The starting antibody Fv sat across a helix end, the neighbouring strands and a loop of its target, a protein from a HicA family toxin-antitoxin system.

The target sequence: MPMTPKEMVRLLKKNGFIYIKSNNGSHQKYHHPGRNITLSVPMHAKELKKGIERQLLKEAGLKPSQNGGKS

The starting design: VH: QVQLVQSGAEMKKPGSSVKVSCKASGGTFHSTSIDWVRQAPGQGLEWMGGIDPESGTTKYAEKFQGRLTITADRATNTAYMELSSLRFEDTAIYYCARGYIVGDIFALIAYWGQGTLVTVSS VL: DIVMTQSPLSLPVTPGEPASISCRSNQSVVDDDGDDRLNWYLQRPGQSPQVLIYFVFNRFPGVPDRFSGSGSGTDFTLKISRVEAEDVGVYYCMQALEQPLTFGPGTKVDIK

A model of the two together, with the target as the first chain:
């Protein structure tokens, strides 16, 4: 199952990202001060499209949530 | 590499005004603020207010409303504070700080300037 | 306004030993997303303040990993696992939930 925007945001916050103000109403920007990385999360959909989810995780340096398996 | 350089120390009379500048340099991202925090001799830190230079949005602690004006010049990356009707208890070191805006709050996750001593005396 | 308190106000330390500073707010500093908006700053003698930790747990760039934060709601702790001489100064907590932003009174850390 693809992540929701809220689930992605929760994961980014757990990894040191902070929400920064943005003039783009359909997207929220999340920034990691330590790594100086800024991501744009689309907030309008019920679920993130697979490509967008994968790109956000890649840019954040995180593994997809489905990668966890049984272990 | 983020640097904030403030204008020099000021000696002021009660009832006058002071204007302190804060020039920011170095790389940064969108959604930053310039905040002003003061510290009276031997005392702690007191947030005064701040500005989002991109939008021009200002925020002030109620204690300073009516006496404090914060402005910014995007062309020079410089913010200013002006405090009017100075009193003896306004004697303090005034710091500017460049930080991140988190949601709608100037969160003071920030780099700080060197401070500007303002002395109010007769 | 949210009132912040700190304990102790003065903390003599021995280099190499751990140190712990408590910060308490008179109301919750948790935002609508469940994040505790509590920051820690250090002001070394004669210097400007510097941010150590943002939102309880996150070390700002350049801050050594001997500094760590914990807590939630209204109770927070800054720990220094092994104090070094350069850690001398005044430590402030601050809430970033609502305006005005408010600091604790500071904890002066000094070498015995």
């Amino acid at each position: 199952m693809p992540m929701t925007p809220k689930e992605m945001v929760r994961l980014l916050k757990k990894n040191g990202f902070i929400y920064i103000k943005s003039n783009n109403g359909s997207h929220q920007k999340y920034h990691h001060p330590g790594r100086n990385i800024t991501l744009s999360v689309p907030m309008h959909a019920k679920e993130l499209k697979k490509g967008i989810e994968r790109q956000l995780l890649k840019e954040a340096g995180l593994k997809p949530s489905q990668n966890g398996g049984k272990s | 590499q983020v640097q904030l350089v403030q204008s020099g120390a000021e000696m002021k009379k009660p009832g006058s005004s002071v204007k302190v500048s804060c020039k920011a340099s170095g790389g940064t991202f969108h959604s930053t603020s310039i905040d002003w925090v003061r510290q009276a001799p031997g005392q702690g830190l007191e947030w005064m207010g701040g500005i989002d230079p991109e939008s021009g949005t200002t925020k002030y602690a109620e204690k300073f409303q009516g006496r404090l004006t914060i402005t910014a010049d995007r062309a020079t990356n410089t913010a200013y504070m002006e405090l009017s009707s100075l009193r003896f208890e306004d004697t303090a070191i005034y710091y500017c700080a460049r930080g991140y805006i988190v949601g709608d709050i100037f969160a003071l996750i920030a780099y700080w300037g060197q401070g500007t001593l303002v002395t109010v005396s007769s | 306004d949210i009132v912040m308190t700190q304990s102790p106000l003065s903390l003599p330390v021995t280099p190499g030993e751990p140190a712990s500073i408590s910060c308490r707010s008179n109301q919750s500093v948790v935002d609508d997303d469940g994040d505790d908006r509590l920051n820690w700053y250090l002001q070394r003698p004669g210097q400007s303040p510097q941010v150590l930790i943002y939102f309880v747990f996150n070390r700002f760039p350049g801050v050594p990993d001997r500094f760590s934060g914990s807590g939630s709601g209204t109770d927070f702790t800054l720990k220094i696992s092994r104090v070094e001489a350069e850690d001398v100064g005044v430590y402030y907590c601050m809430q970033a939930l609502e305006q005005p932003l408010t600091f604790g009174p500071g904890t002066k850390v000094d070498i015995k």

Every structure and binding outcome here came from computational prediction rather than experiment. Numbering runs sequentially along each chain, without an antibody scheme.

Heavy-chain Tyr100 and light-chain Tyr54 both lay against the target's Ile18 and Pro33. To one side, light-chain Asp33 and Asp35 paired with target Lys13, while heavy-chain Ser31 reached target Ile20 and Lys21. This design was the first template, the best so far against which a variant was judged.

We began with heavy-chain S55L and Y100F plus light-chain F60Y. Ser55 had no steady contact, and Phe60 only grazed target Pro33. Tyr100, in CDR-H3, packed against target Ile18, His31 and Pro33 and hydrogen-bonded to His31. Predicted affinity was severely compromised, and no reliable pose emerged. Phenylalanine lacks tyrosine's hydroxyl, which may have mattered, though the substitutions were not tested separately.

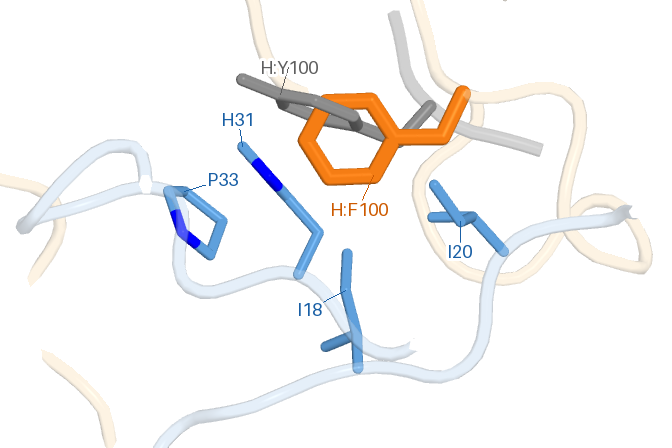
Heavy-chain Y100F laid onto the template's pose near target Ile18, His31 and Pro33, with the old side chain gray, the new one orange and target residues blue. The close-ups each come from a single predicted structure, whose polar contacts are dashed; a bond that most other predictions lack is treated as absent in the text.

Heavy-chain Y100M then replaced the same tyrosine, while light-chain D35W replaced an aspartate salt-bridged to target Lys13. The pair was predicted to weaken binding, and the complex could not be placed with confidence. Flexible methionine may have been a poor stand-in for a flat ring, or tryptophan too bulky for CDR-L1.

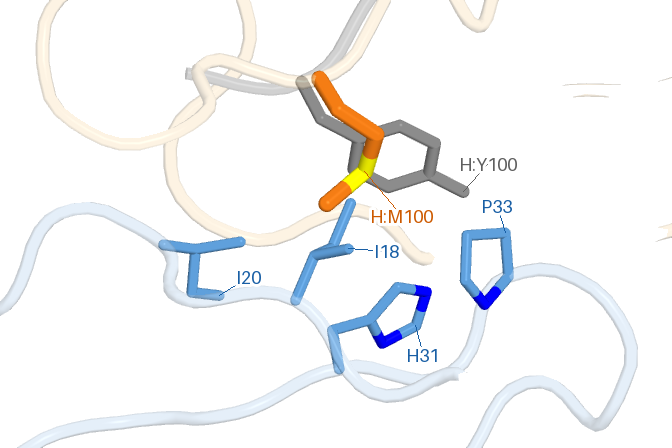
Heavy-chain Y100M beside target Ile18, Ile20, His31 and Pro33.

Next came heavy-chain F29K and I101Y with light-chain Y54W. Phe29 made no steady contact, and Ile101 brushed target residues 19 to 21. Tyr54, a framework residue, hydrogen-bonded to the target's Gly16 backbone and rested on Ile18 and Pro33. These substitutions were expected to lower affinity sharply, with no dependable pose. Tryptophan may have been unable to reproduce that bond, though lysine at 29 could also have disturbed CDR-H1.

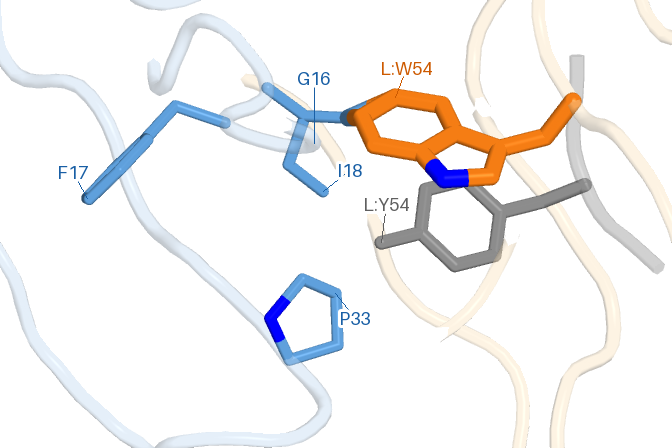
Light-chain Y54W among target Gly16, Phe17, Ile18 and Pro33.

Heavy-chain G103Y enlarged a glycine that skimmed target Tyr19, and light-chain D33S removed a charge paired with target Lys13. Predicted affinity was essentially unaltered, so the template stayed. The new tyrosine packed against Tyr19, and both it and the serine hydrogen-bonded to Lys13. These contacts perhaps offset the lost salt bridge.

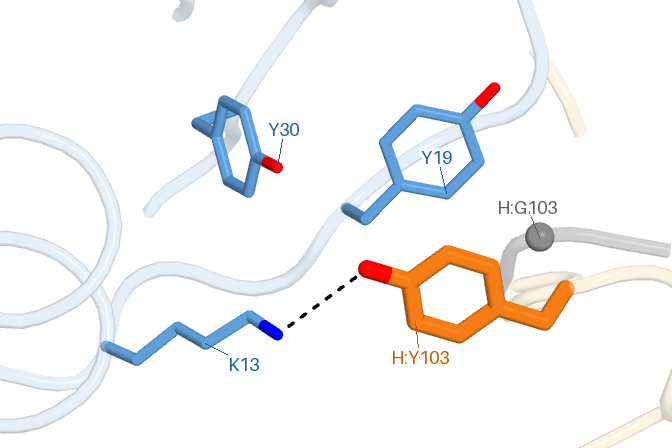
Heavy-chain G103Y with target Lys13, Tyr19 and Tyr30.

Another variant combined heavy-chain S31L, I101E and G103E. Ser31 lay against target Ile20 and hydrogen-bonded to the Lys21 backbone, while the other two only brushed that strand. In the model, binding weakened greatly and no trustworthy pose remained. Two carboxylates near a largely hydrophobic strand may have been costly to shield from water.

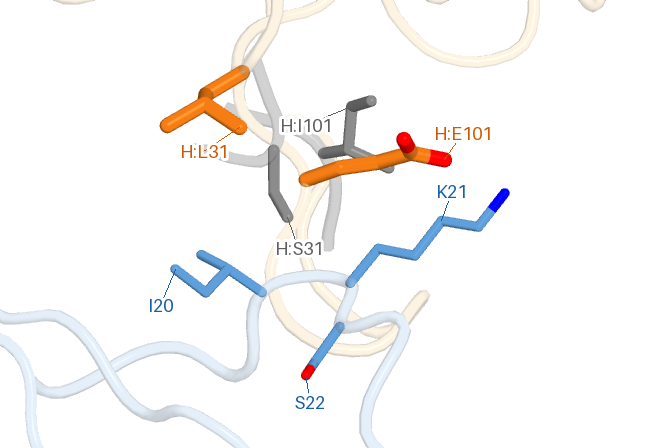
Heavy-chain S31L and I101E laid onto the template's pose by target Ile20, Lys21 and Ser22.

Heavy-chain D52F and I101Y put aromatic rings at a CDR-H2 position without steady contact and at the isoleucine skirting target residues 19 to 21. They were expected to lower affinity, and the pose was uncertain. The original contacts were too slight to explain this.

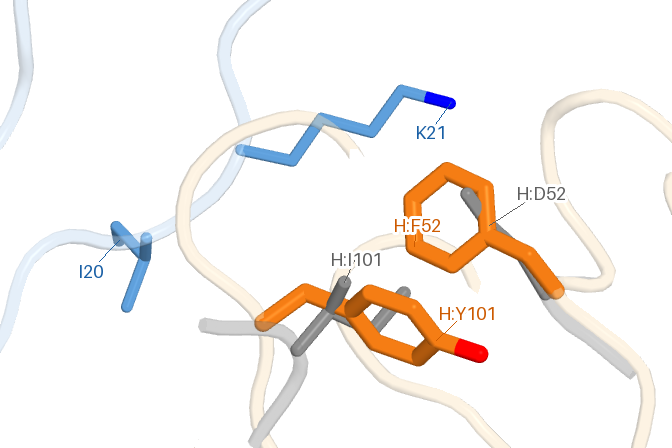
Heavy-chain I101Y and D52F laid onto the template's pose near target Ile20 and Lys21.

We then had heavy-chain S31N with light-chain N58H and F60A. Ser31 held target Ile20 and the Lys21 backbone, Asn58 rested on Gly16, and Phe60 grazed Pro33. Predicted affinity was greatly improved, and all three substitutions entered the template. Asn31 kept serine's contacts and added packing against Lys21, His58 stayed on Gly16, and Ala60 made no steady contact. Asparagine's longer reach may have helped, as might the reshaped CDR-L2, but no single substitution could claim the gain.

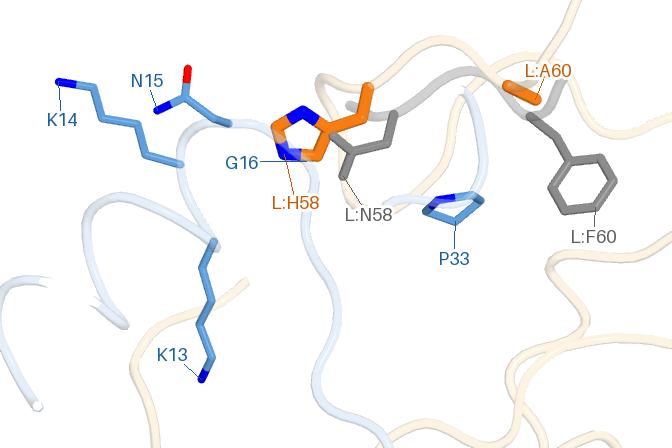
Light-chain N58H and F60A with target Lys14, Asn15, Gly16 and Pro33.

On this template, light-chain D35A, Y54W and H58N changed the aspartate paired with target Lys13, the tyrosine spanning Gly16, Ile18 and Pro33, and the histidine on Gly16. The combination was predicted to weaken binding severely, leaving no credible pose. Tryptophan at 54 was again a suspect, although reverting position 58 may have surrendered some of the earlier gain.

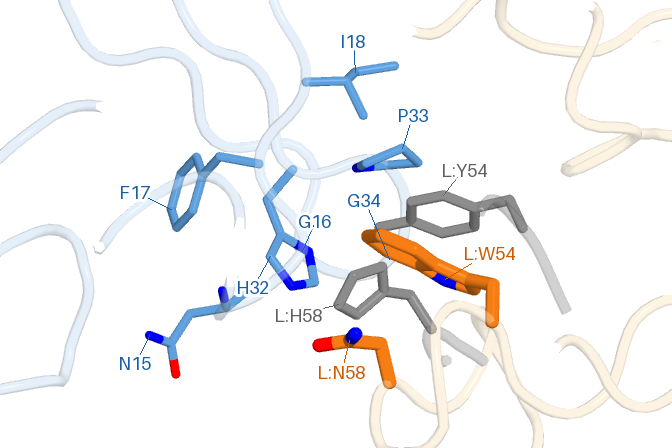
Light-chain Y54W and H58N near target Gly16, Ile18, His32 and Pro33.

Heavy-chain G103D and I109R brought charges into CDR-H3. Gly103 had lightly touched target Tyr19 and Lys21, and Ile109 had lightly touched Ile18 and Pro33. The pair was expected to lower affinity steeply, and the model settled on no clear pose. Charge probably suited these nonpolar surroundings poorly, consistent with the variant carrying glutamate at 103.

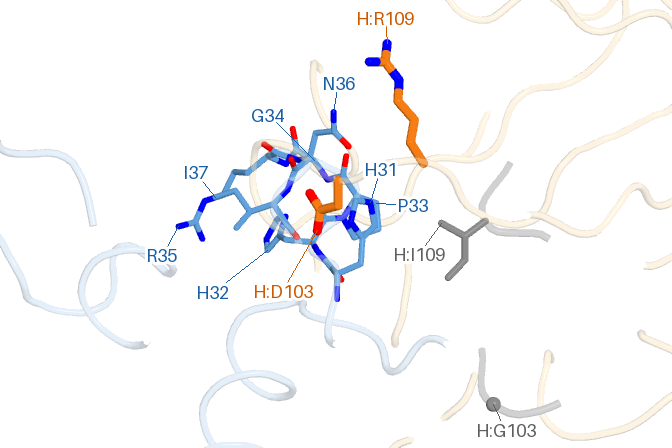
Heavy-chain G103D and I109R laid onto the template's pose near target His31, Pro33 and Asn36.

Heavy-chain V102I came with light-chain D33N and P61E. Val102 packed against target Ile18, Asp33 paired with Lys13, and Pro61 lay on Pro33 and Gly34. Predicted affinity was compromised. Ile102 moved to Tyr19, Asn33 touched Tyr19 and made a backbone hydrogen bond to Lys13, and Glu61 only grazed Gly34. Heavy-chain Asn31 also lost hold of Lys21. New contacts elsewhere, including a backbone bond between heavy-chain Gly103 and target Ile20, apparently did not compensate.

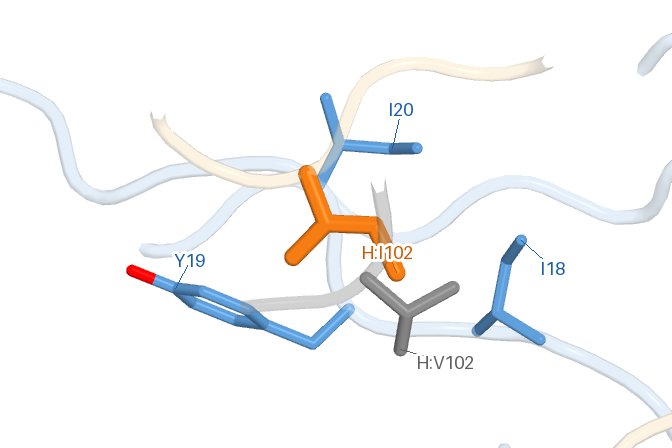
Heavy-chain V102I beside target Ile18, Tyr19 and Ile20.

Then came heavy-chain N31D with light-chain D35T and Y54E. The original residues engaged target Ile20 and Lys21, Lys13, and the patch from Gly16 to Pro33, respectively. Modelled binding weakened drastically, without a convincing pose. Glutamate would offer Ile18 and Pro33 no ring and, when charged, could not donate a hydrogen bond to the Gly16 backbone, making it a plausible contributor.

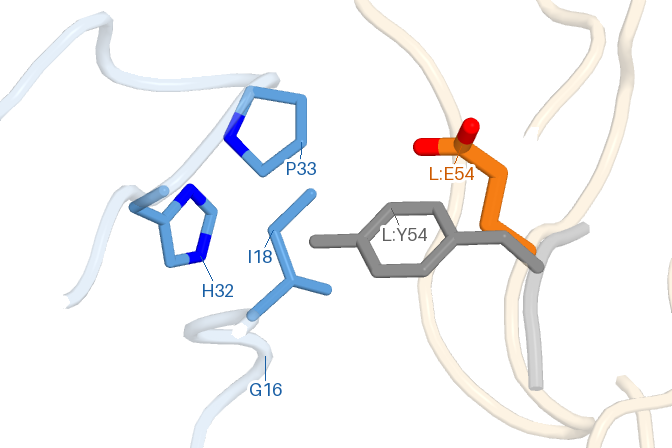
Light-chain Y54E laid onto the template's pose by target Gly16, Ile18 and Pro33.

Heavy-chain E54Y changed a CDR-H2 residue without steady contact, and light-chain D35I replaced the aspartate paired with target Lys13. They were expected to raise affinity, and both joined the template. The new tyrosine still made no steady contact, but Ile35 packed against target Lys13 and Lys14, presumably along their hydrocarbon stems.

The pose also shifted. Light-chain His58 gained hydrogen bonds to the target's Lys14 and Gly16 backbones, while heavy-chain Asn31 released Ile20 and its Lys21 bond, and light-chain Phe55 left Ile18. The Asp35 salt bridge was evidently dispensable here, so its loss alone probably did not explain the setbacks with tryptophan, alanine and threonine.

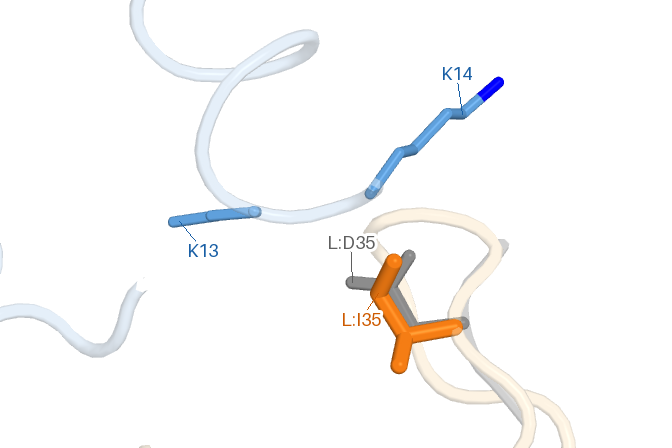
Light-chain D35I at target Lys13 and Lys14, with the old binder laid onto the new pose.

Light-chain Y54M and P61N followed. Tyr54 still bonded to the target's Gly16 backbone and packed against Gly16 and Pro33, and Pro61 covered Pro33 and Gly34. Predicted affinity was heavily compromised, with no reliable placement. Methionine has neither ring nor hydroxyl, and polar asparagine may have covered the target loop poorly.

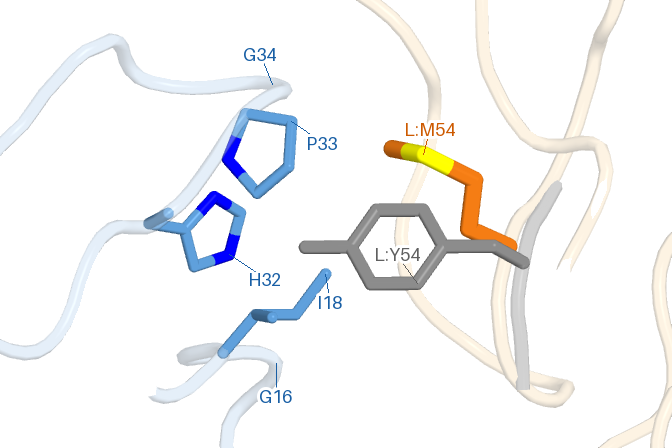
Light-chain Y54M laid onto the template's pose near target Gly16, His32 and Pro33.

Heavy-chain Y100F with light-chain Y54F and R59Q removed both tyrosine hydroxyls and an arginine that brushed target Gly34. Here Tyr100 simply packed against target Ile18 and Pro33, whereas Tyr54 also bonded to Gly16. The set was predicted to weaken binding greatly, and the pose became uncertain. With both rings retained, the result suggested that at least one hydroxyl mattered, perhaps that of Tyr54.

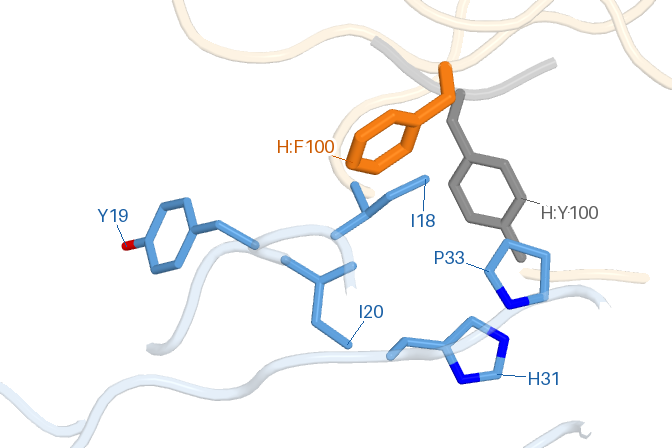
Heavy-chain Y100F laid onto the template's pose by target Ile18, His31 and Pro33.

Heavy-chain N31R replaced an asparagine now only skimming target residues 19 to 21, and light-chain P61I replaced the proline on target Pro33 and Gly34. The pair was expected to raise affinity, and both were kept. Arg31 packed against Tyr19 and Ile20, while Ile61 rested on Gly34. Arginine's length may have restored contact with the strand, and isoleucine kept position 61 nonpolar.

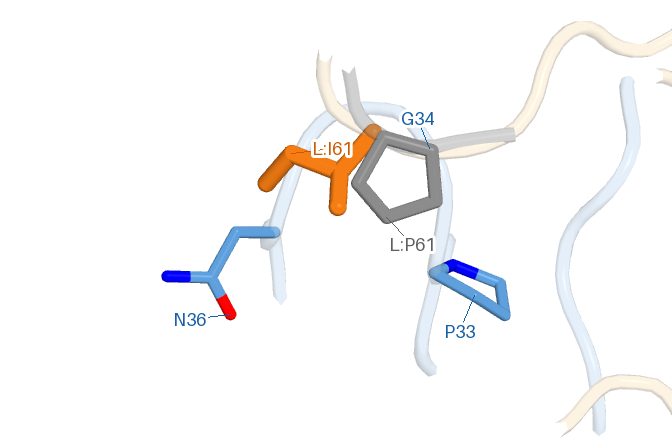
Light-chain P61I next to target Pro33, Gly34 and Asn36.

That variant was the best overall, with a confidently modelled interface and far better predicted binding than the start. It carried heavy-chain Arg31 and Tyr54 and light-chain Ile35, His58, Ala60 and Ile61.

The final design: VH: QVQLVQSGAEMKKPGSSVKVSCKASGGTFHRTSIDWVRQAPGQGLEWMGGIDPYSGTTKYAEKFQGRLTITADRATNTAYMELSSLRFEDTAIYYCARGYIVGDIFALIAYWGQGTLVTVSS VL: DIVMTQSPLSLPVTPGEPASISCRSNQSVVDDDGIDRLNWYLQRPGQSPQVLIYFVFHRAIGVPDRFSGSGSGTDFTLKISRVEAEDVGVYYCMQALEQPLTFGPGTKVDIK

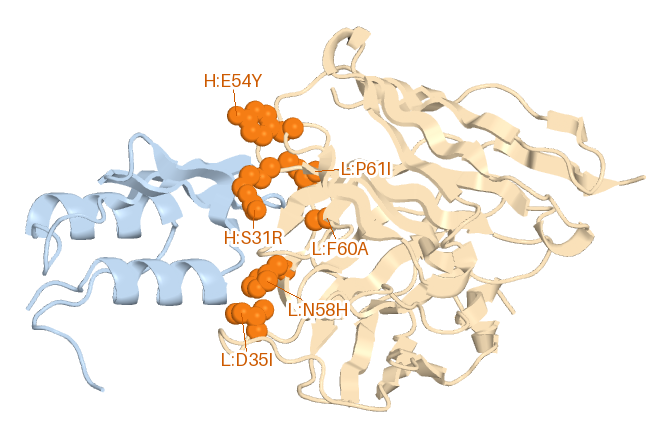
The final complex, with the target pale blue, the binder pale orange and side chains differing from the start as orange spheres.

So what did this target want? The predictions favored two tyrosines flanking its Pro33. Heavy-chain Tyr100 covered target Ile18 and Ile20 and hydrogen-bonded to His31, while light-chain Tyr54 bonded to the Gly16 backbone and to His32. Every variant replacing either fared worse, though always with other substitutions present.

At the target's helix end, the predictions favored light-chain Asp33 paired with Lys13, nonpolar Ile35 against Lys14, and His58 over Asn15 and Gly16. Along its strand, they favored packing from heavy-chain His30, Val102 and a long Arg31, and at its Gly34, a nonpolar residue at light-chain 61. The changes to avoid, with the same caution about combined substitutions, were replacing either central tyrosine or heavy-chain Ile101, and adding charge at heavy-chain 103 or 109.